Student: The target is a bacterial HEPN domain-containing protein.

Target sequence: MLTVSNGKPSQVVLRRATSTAYYALFHTLAACGANLLIGGTKSTRSNEAWRQVYRALEHGFAKNTCRNGEIISKFPKGIEDFANMFVAMQEKRHKADYDPTVSFSKSAVRQDINAAEEAMRAFEVEHRRDRCAFAAYVLFKNRN

Starting binder sequence: SEEIEEEVEELLDQIDRIYENPLDPEADEEFKAKNFFNGKATIRLARAMLESDPEELLEKVKGFLKPLLQ

Predicted structure:
């Protein structure tokens, strides 16, 4: 059962909600990268290039770059908070997908959804230059 | 009802395939055919999963998918 029943959502529902909240963060970041690097206006951009950048975001690489506190702490607060939430929610999604011994509670999942939503809001209001630098950092390997 | 719950599960599975397999050629084609949806709609869906009864969730999931499946 995937829906709330009698006010007590099942573990299947709680796990799906956790995974969906992570996808909200993932697609926020993917769209940010594609829009800022290629262009956000469908009628004036190369849609093929936009799609390539949108699809360039990789779960593991993005987690590793977001987890580098030395670099992430140099970004504005809204971007740093988003990066931290991205890592946290990806780890919870992994547990939701692969660890049947972990129990998810409704209150914890609600808190996570609320925190993810706030992280997205705080990210979107940061300066375009900073969001673009962050997107490049999480999308592309360092060429050193 | 059981039929409603089964329909919701099927639609949610479809959403999961779209989101989880961006490198899958078939899922990639679905992204091309659908205007990509924003994170705000996705977080609202997560909240609906947590807070909605089956009938409410079915309507919200259909609304979420309708623009994506055109």
């Amino acid at each position: 059962m995937l829906t709330v029943s009698n006010g007590k959502p099942s573990q299947v529902v709680l796990r799906r909600a956790t995974s969906t909240a992570y996808y909200a963060l993932f697609h926020t970041l993917a769209a940010c990268g594609a829009n800022l690097l290629i262009g956000g206006t469908k009628s004036t951009r190369s849609n093929e290039a936009w799609r390539q950048v949108y699809r360039a975001l990789e779960h593991g690489f993005a987690k590793n770059t977001c987890r580098n506190g030395e670099i992430i702490s140099k970004f504005p607060k809204g971007i740093e908070d988003f990066a931290n939430m991205f890592v946290a929610m990806q780890e919870k999604r992994h547990k939701a997908d692969y660890d049947p011994t972990v129990s998810f509670s409704k209150s914890a999942v609600r808190q996570d959804i609320n925190a993810a939503e706030e992280a997205m809001r705080a990210f979107e209001v940061e300066h375009r230059r900073d969001r673009c630098a962050f997107a490049a950092y999480v999308l592309f390997k360092n060429r050193n | 009802s059981e039929e409603i719950e089964e329909e919701v599960e099927e639609l949610l599975d479809q959403i999961d395939r779209i989101y989880e397999n961006p490198l899958d050629p078939e899922a990639d084609e679905e992204f091309k055919a659908k205007n990509f949806f924003n994170g705000k709609a996705t977080i609202r869906l997560a909240r609906a999963m947590l807070e909605s009864d089956p009938e409410e969730l079915l309507e919200k999931v259909k609304g979420f998918l309708k623009p994506l499946l055109q």

Tutor: Every structure and outcome here is a computed prediction, with no binding measurements behind it.

Student: The first variant is Glu51→Asp, in the binder's second helix, where the glutamate forms salt bridges with target Lys106 and Arg110. Does it reduce the predicted hold on the target?

Tutor: No, the predicted hold is about the same. Aspartate keeps both bridges, so a shorter acid seems to suffice. The starting sequence remains the working design.

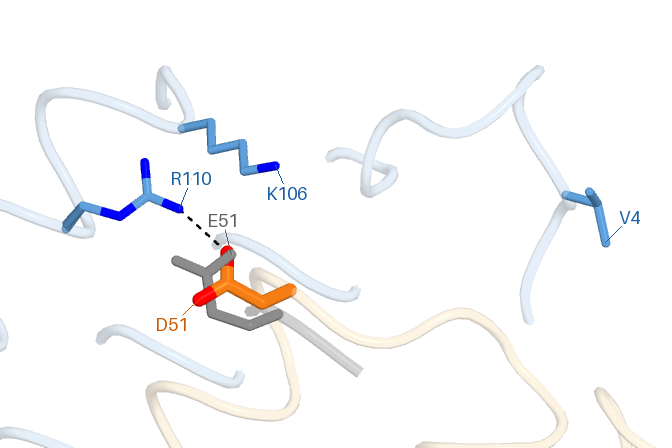
Glu51→Asp beside target Lys106 and Arg110, with the old side chain gray, the new one orange and target residues blue. These views use one predicted model apiece and draw its polar contacts as dashes; only those that persist from model to model count as bonds in the text.

Student: Binder Ala46, in the same helix, nestles against target Thr20, Ala21 and Ile113. Where does Ala46→Gln stand relative to the working design?

Tutor: Behind it in predicted binding, so alanine stays. Glutamine adds a hydrogen bond to the backbone of target Ala17, but binder Ile43 loses target Ala21 and Ala24. The longer side chain probably props the helices apart.

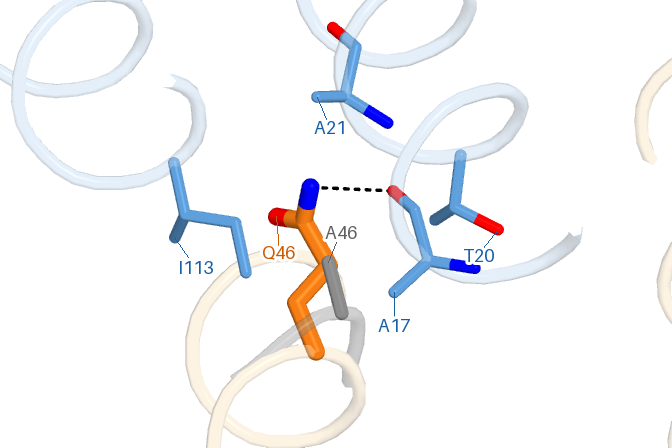
Ala46→Gln with target Ala17, Thr20, Ala21 and Ile113.

Student: Tyr19, in the binder's first helix, rests against target Tyr23 and His27. True or false: Tyr19→Leu would favor binding.

Tutor: True, by the prediction, and Leu19 joins the working design. It still meets Tyr23, and its backbone hydrogen-bonds to His27. Binder Leu23 also gains contact with target Tyr54, and binder Pro54 with target Val4. A smaller hydrophobic residue may let the surfaces settle together.

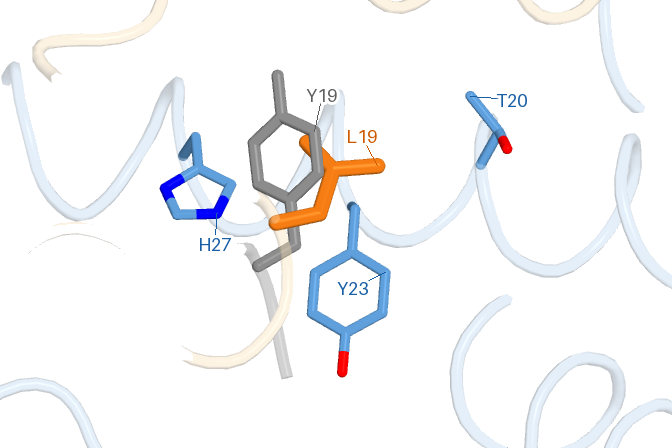
Tyr19→Leu with target Thr20, Tyr23 and His27.

Student: Leu45, in the binder's second helix, only grazes target Thr20. Does Leu45→Glu loosen the hold?

Tutor: Yes, the predicted hold is far weaker, so leucine stays. Glutamate finds no stable partner on the target. The contacts don't explain so large a drop, though a charge may be costly in a partly buried spot.

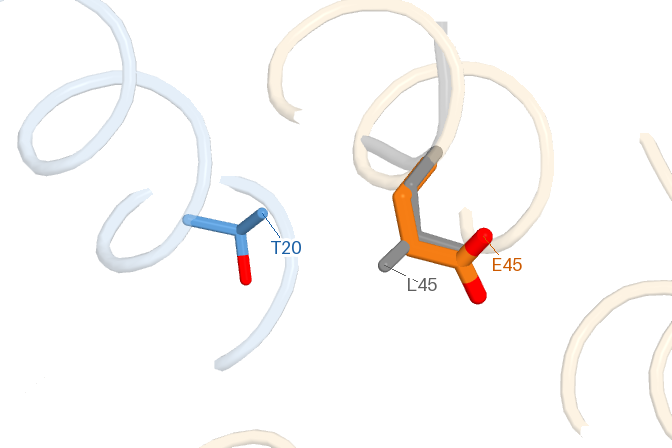
Leu45→Glu beside target Thr20.

Student: Asp16, in the binder's first helix, makes a salt bridge with target Arg16. Where does Asp16→Glu place?

Tutor: Level with the working design in modelled binding, and it isn't kept. The bridge survives, suggesting that either acid can reach this arginine.

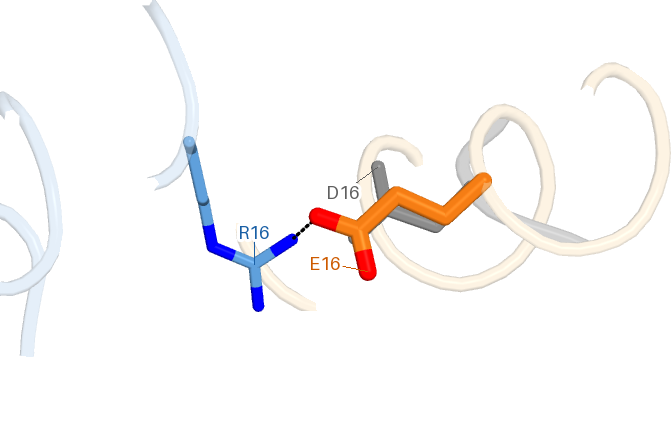
Binder Asp16→Glu beside target Arg16.

Student: Leu57, in the binder's third helix, touches target Val4. True or false: Leu57→Ile would help binding.

Tutor: False; it is predicted to hurt, so leucine remains. Isoleucine meets target Val13 instead. Some contacts form elsewhere, but binder Pro54 loses target Val4 and binder Phe37 loses target His27. Branching nearer the backbone may shift how the binder sits.

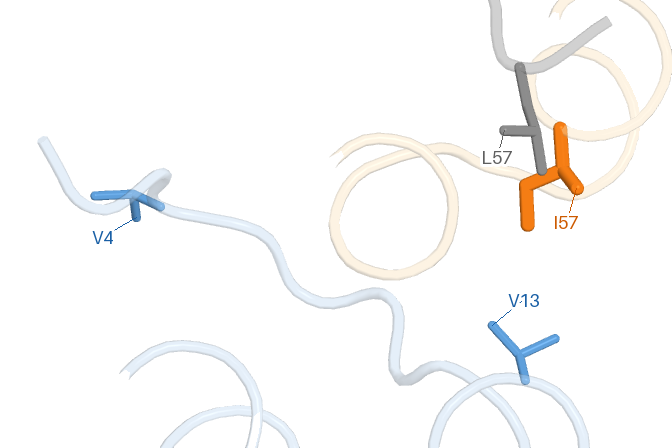
Leu57→Ile with target Val4 and Val13.

Student: Pro25, in the binder's loop, just brushes target Arg55. Does Pro25→Glu weaken the grip?

Tutor: No, the computed grip is essentially unaffected, and proline stays. Glutamate makes no lasting target contact, so a nearby opposite charge is apparently not enough to secure a salt bridge.

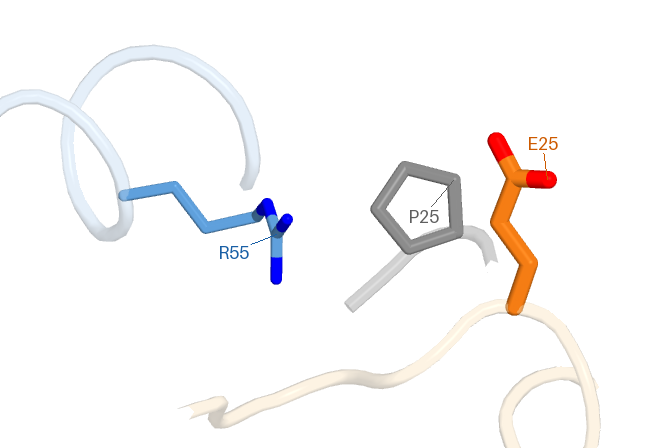
Pro25→Glu near target Arg55.

Student: Arg47, in the binder's second helix, lies against target Ile113, hydrogen-bonds to Asn114 and pairs with Glu117. How does Arg47→Leu compare with the working design?

Tutor: About level in predicted binding, so arginine is retained. Leucine only skims target Arg110 and Ile113, and binder Glu51 loses its bridge to target Lys106. However, binder Ala46 and Leu50 gain contact with target Ala17 and Ile113, respectively, which may offset the lost polar links.

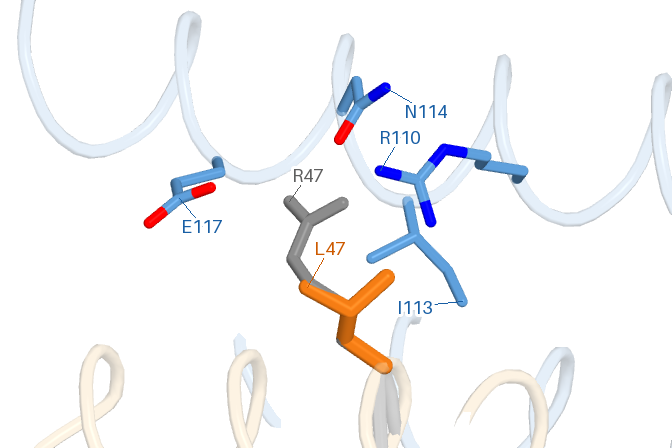
Arg47→Leu with target Arg110, Ile113, Asn114 and Glu117.

Student: Leu12, in the binder's first helix, leans on target Arg16 and hydrogen-bonds to it through its own backbone. True or false: Leu12→Tyr would favor binding.

Tutor: False; the prediction strongly disfavors it, and leucine stays. Tyrosine still touches Arg16, but the hydrogen bond disappears and contacts shift along the binder's second helix. The bulky ring likely forces a different seating.

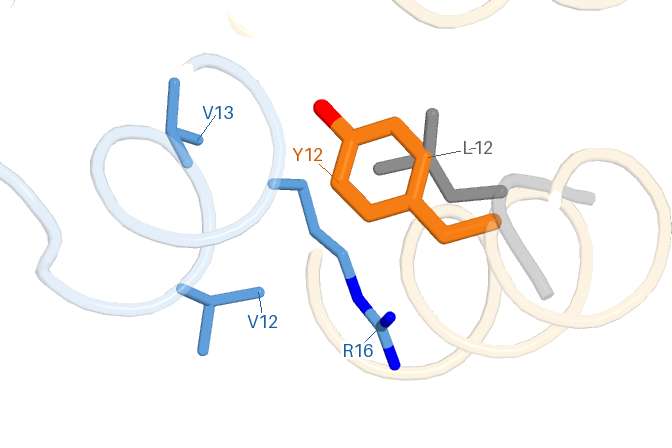
Leu12→Tyr with target Val12, Val13 and Arg16, the old binder laid onto the new pose.

Student: Phe36, in the binder's loop, sits against target Trp50. Does Phe36→Pro reduce the hold?

Tutor: No, the predicted hold becomes firmer, and Pro36 is carried forward. Proline keeps the Trp50 contact, while binder Asp24 gains a salt bridge with target Arg55. Proline restricts the backbone, so it may steady the loop in a useful shape.

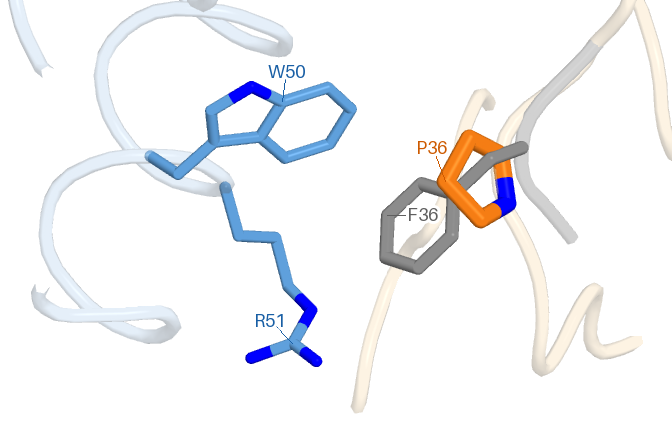
Phe36→Pro with target Trp50 and Arg51.

Student: Binder Leu23, also in the loop, tucks against target Trp50, Arg51 and Tyr54. Where does Leu23→Arg stand?

Tutor: Far behind the working design in computed binding, so it is dropped. Arginine keeps no stable target contact, and binder Asp24 and Pro36 lose target Arg55 and Trp50, respectively. An aromatic patch flanked by arginines probably welcomes a hydrophobic group and repels another positive charge.

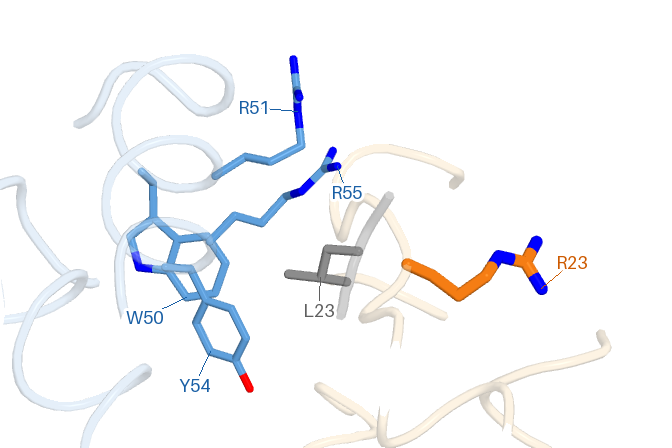
Leu23→Arg with target Trp50, Arg51, Tyr54 and Arg55.

Student: Lys40, in the binder's second helix, scarcely reaches target Met120 and Glu124. True or false: Lys40→Arg would strengthen binding.

Tutor: False; predicted binding hardly changes, and lysine stays. Arginine does form a salt bridge with Glu124, but a pair at the edge of the interface may gain little over contact with water.

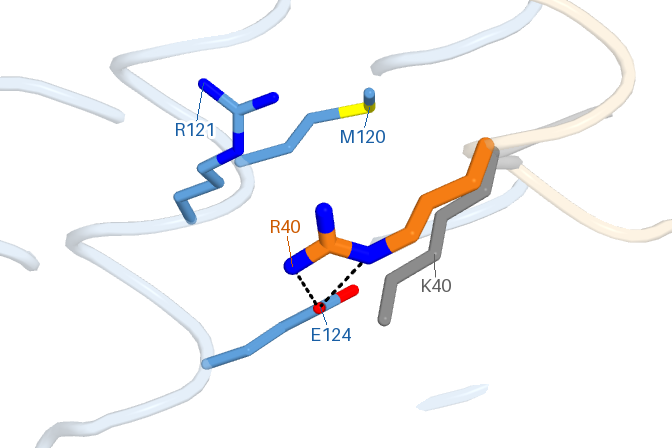
Lys40→Arg with target Met120, Arg121 and Glu124.

Student: Binder Leu12 now touches target Leu2 as well as Arg16, with its backbone hydrogen bond intact. Does Leu12→Asp loosen the hold?

Tutor: Yes, the modelled hold falls sharply, so leucine remains. Aspartate forms a salt bridge with Arg16 and a hydrogen bond to the backbone of target Met1. Yet the Leu2 contact and the original hydrogen bond vanish, and binder Asp13 loses its own bridge to that arginine. The new acid seems to compete with its neighbor while giving up hydrophobic contact.

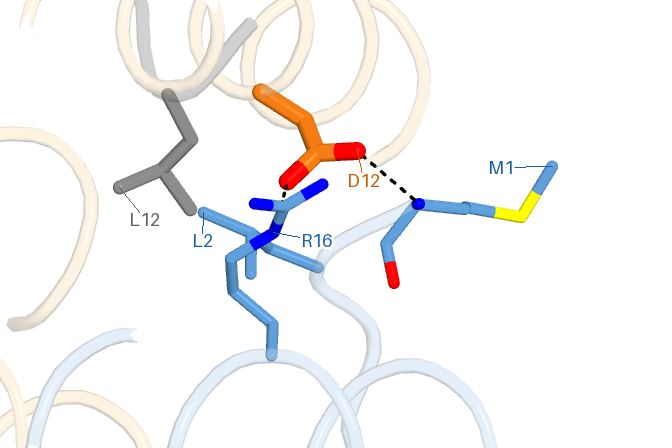
Leu12→Asp with target Met1, Leu2 and Arg16.

Student: Binder Ala46 still faces target Thr20, Ala21 and Ile113. Where does Ala46→Leu fall relative to the working design?

Tutor: Far behind in predicted binding, and alanine stays. Leucine adds contact with target Ala17, but binder Ile43 loses target Ala21 and Ala24, just as with glutamine. That a polar and a hydrophobic replacement do the same thing points to size as the problem.

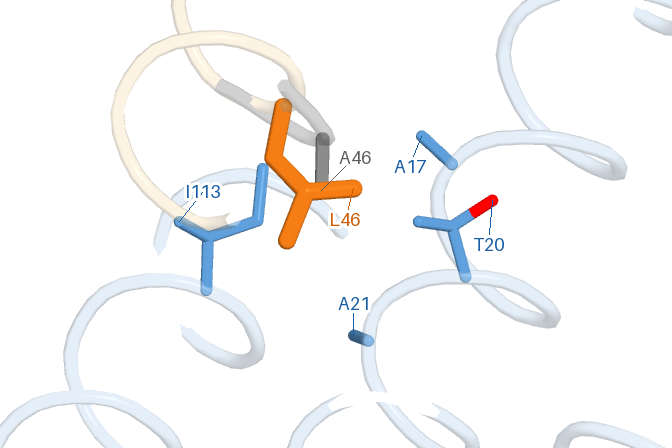
Ala46→Leu with target Ala17, Thr20, Ala21 and Ile113.

Student: Consider Leu12→Tyr again, now that the binder has Pro36 and its Leu12 touches both target Leu2 and Arg16. True or false: the swap would favor binding here.

Tutor: False; predicted binding is again much worse, and leucine is kept. Tyrosine touches Arg16 but loses Leu2 and the backbone hydrogen bond. The loop's contacts rearrange too, with binder Pro36 leaving target Trp50 and binder Lys32 nearing the like-charged target Arg51. Leucine's shape and hydrophobicity appear to suit this site better than a ring or an acid.

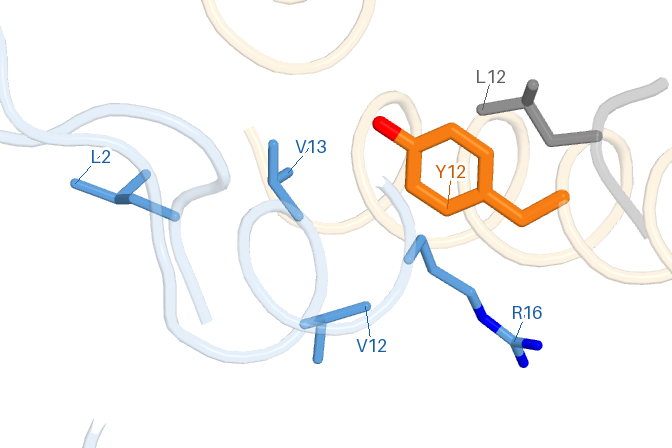
Leu12→Tyr with target Leu2, Val12, Val13 and Arg16.

Student: Phe37, in the binder's loop, contacts target His27 and Tyr54. Does Phe37→Pro reduce the hold?

Tutor: No, the computed hold is firmer, and Pro37 enters the working design. It keeps His27, while binder Pro36 takes over the contact with Tyr54. Adjacent prolines may stiffen the loop and fit compactly against these aromatic rings.

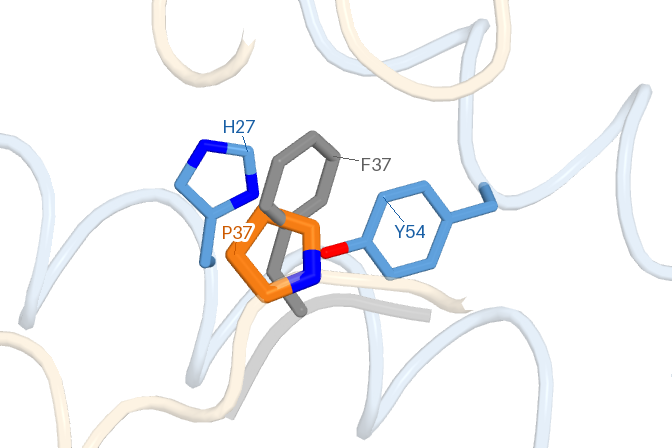
Phe37→Pro with target His27 and Tyr54.

Student: Which design ranks best overall?

Tutor: The one combining Tyr19→Leu, Phe36→Pro and Phe37→Pro. Its predicted binding is far better than the starting design's, and its interface is modelled with confidence.

Its sequence: SEEIEEEVEELLDQIDRILENPLDPEADEEFKAKNPPNGKATIRLARAMLESDPEELLEKVKGFLKPLLQ

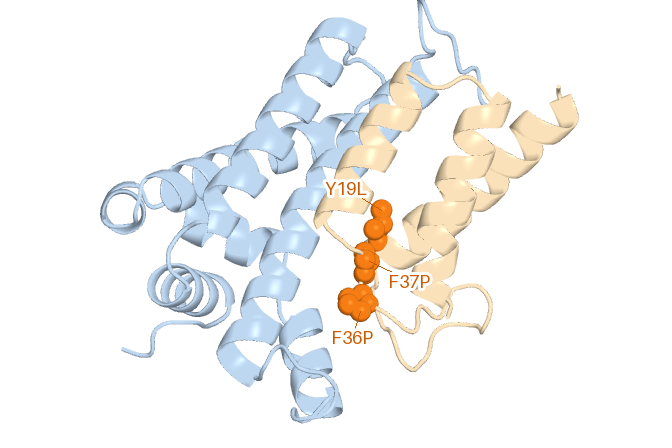
The whole complex, with the target pale blue, the binder pale orange and the side chains that differ from the start as orange spheres.

Student: So what does this target want from a binder?

Tutor: The predictions favor snug hydrophobic contacts bordered by acids. On the binder's first helix, that means leucine at 12 against target Arg16, acids at 13 and 16 to pair with that arginine, and leucine at 19 against target Tyr23.

On the second helix, they favor a small alanine at 46, which seems to let binder Ile43 reach target Ala21 and Ala24. Binder Met49 and Leu50 extend the hydrophobic face, and an acid at 51 pairs with target Lys106 and Arg110. In the loop, they favor leucine at 23 and prolines at 36 and 37, together covering target His27, Trp50 and Tyr54.

They disfavor bulk at binder position 46, tyrosine or aspartate at 12, arginine at 23, glutamate at 45 and isoleucine at 57. An added salt bridge or hydrogen bond is no guarantee of better predicted binding, especially when it costs the close fit around it.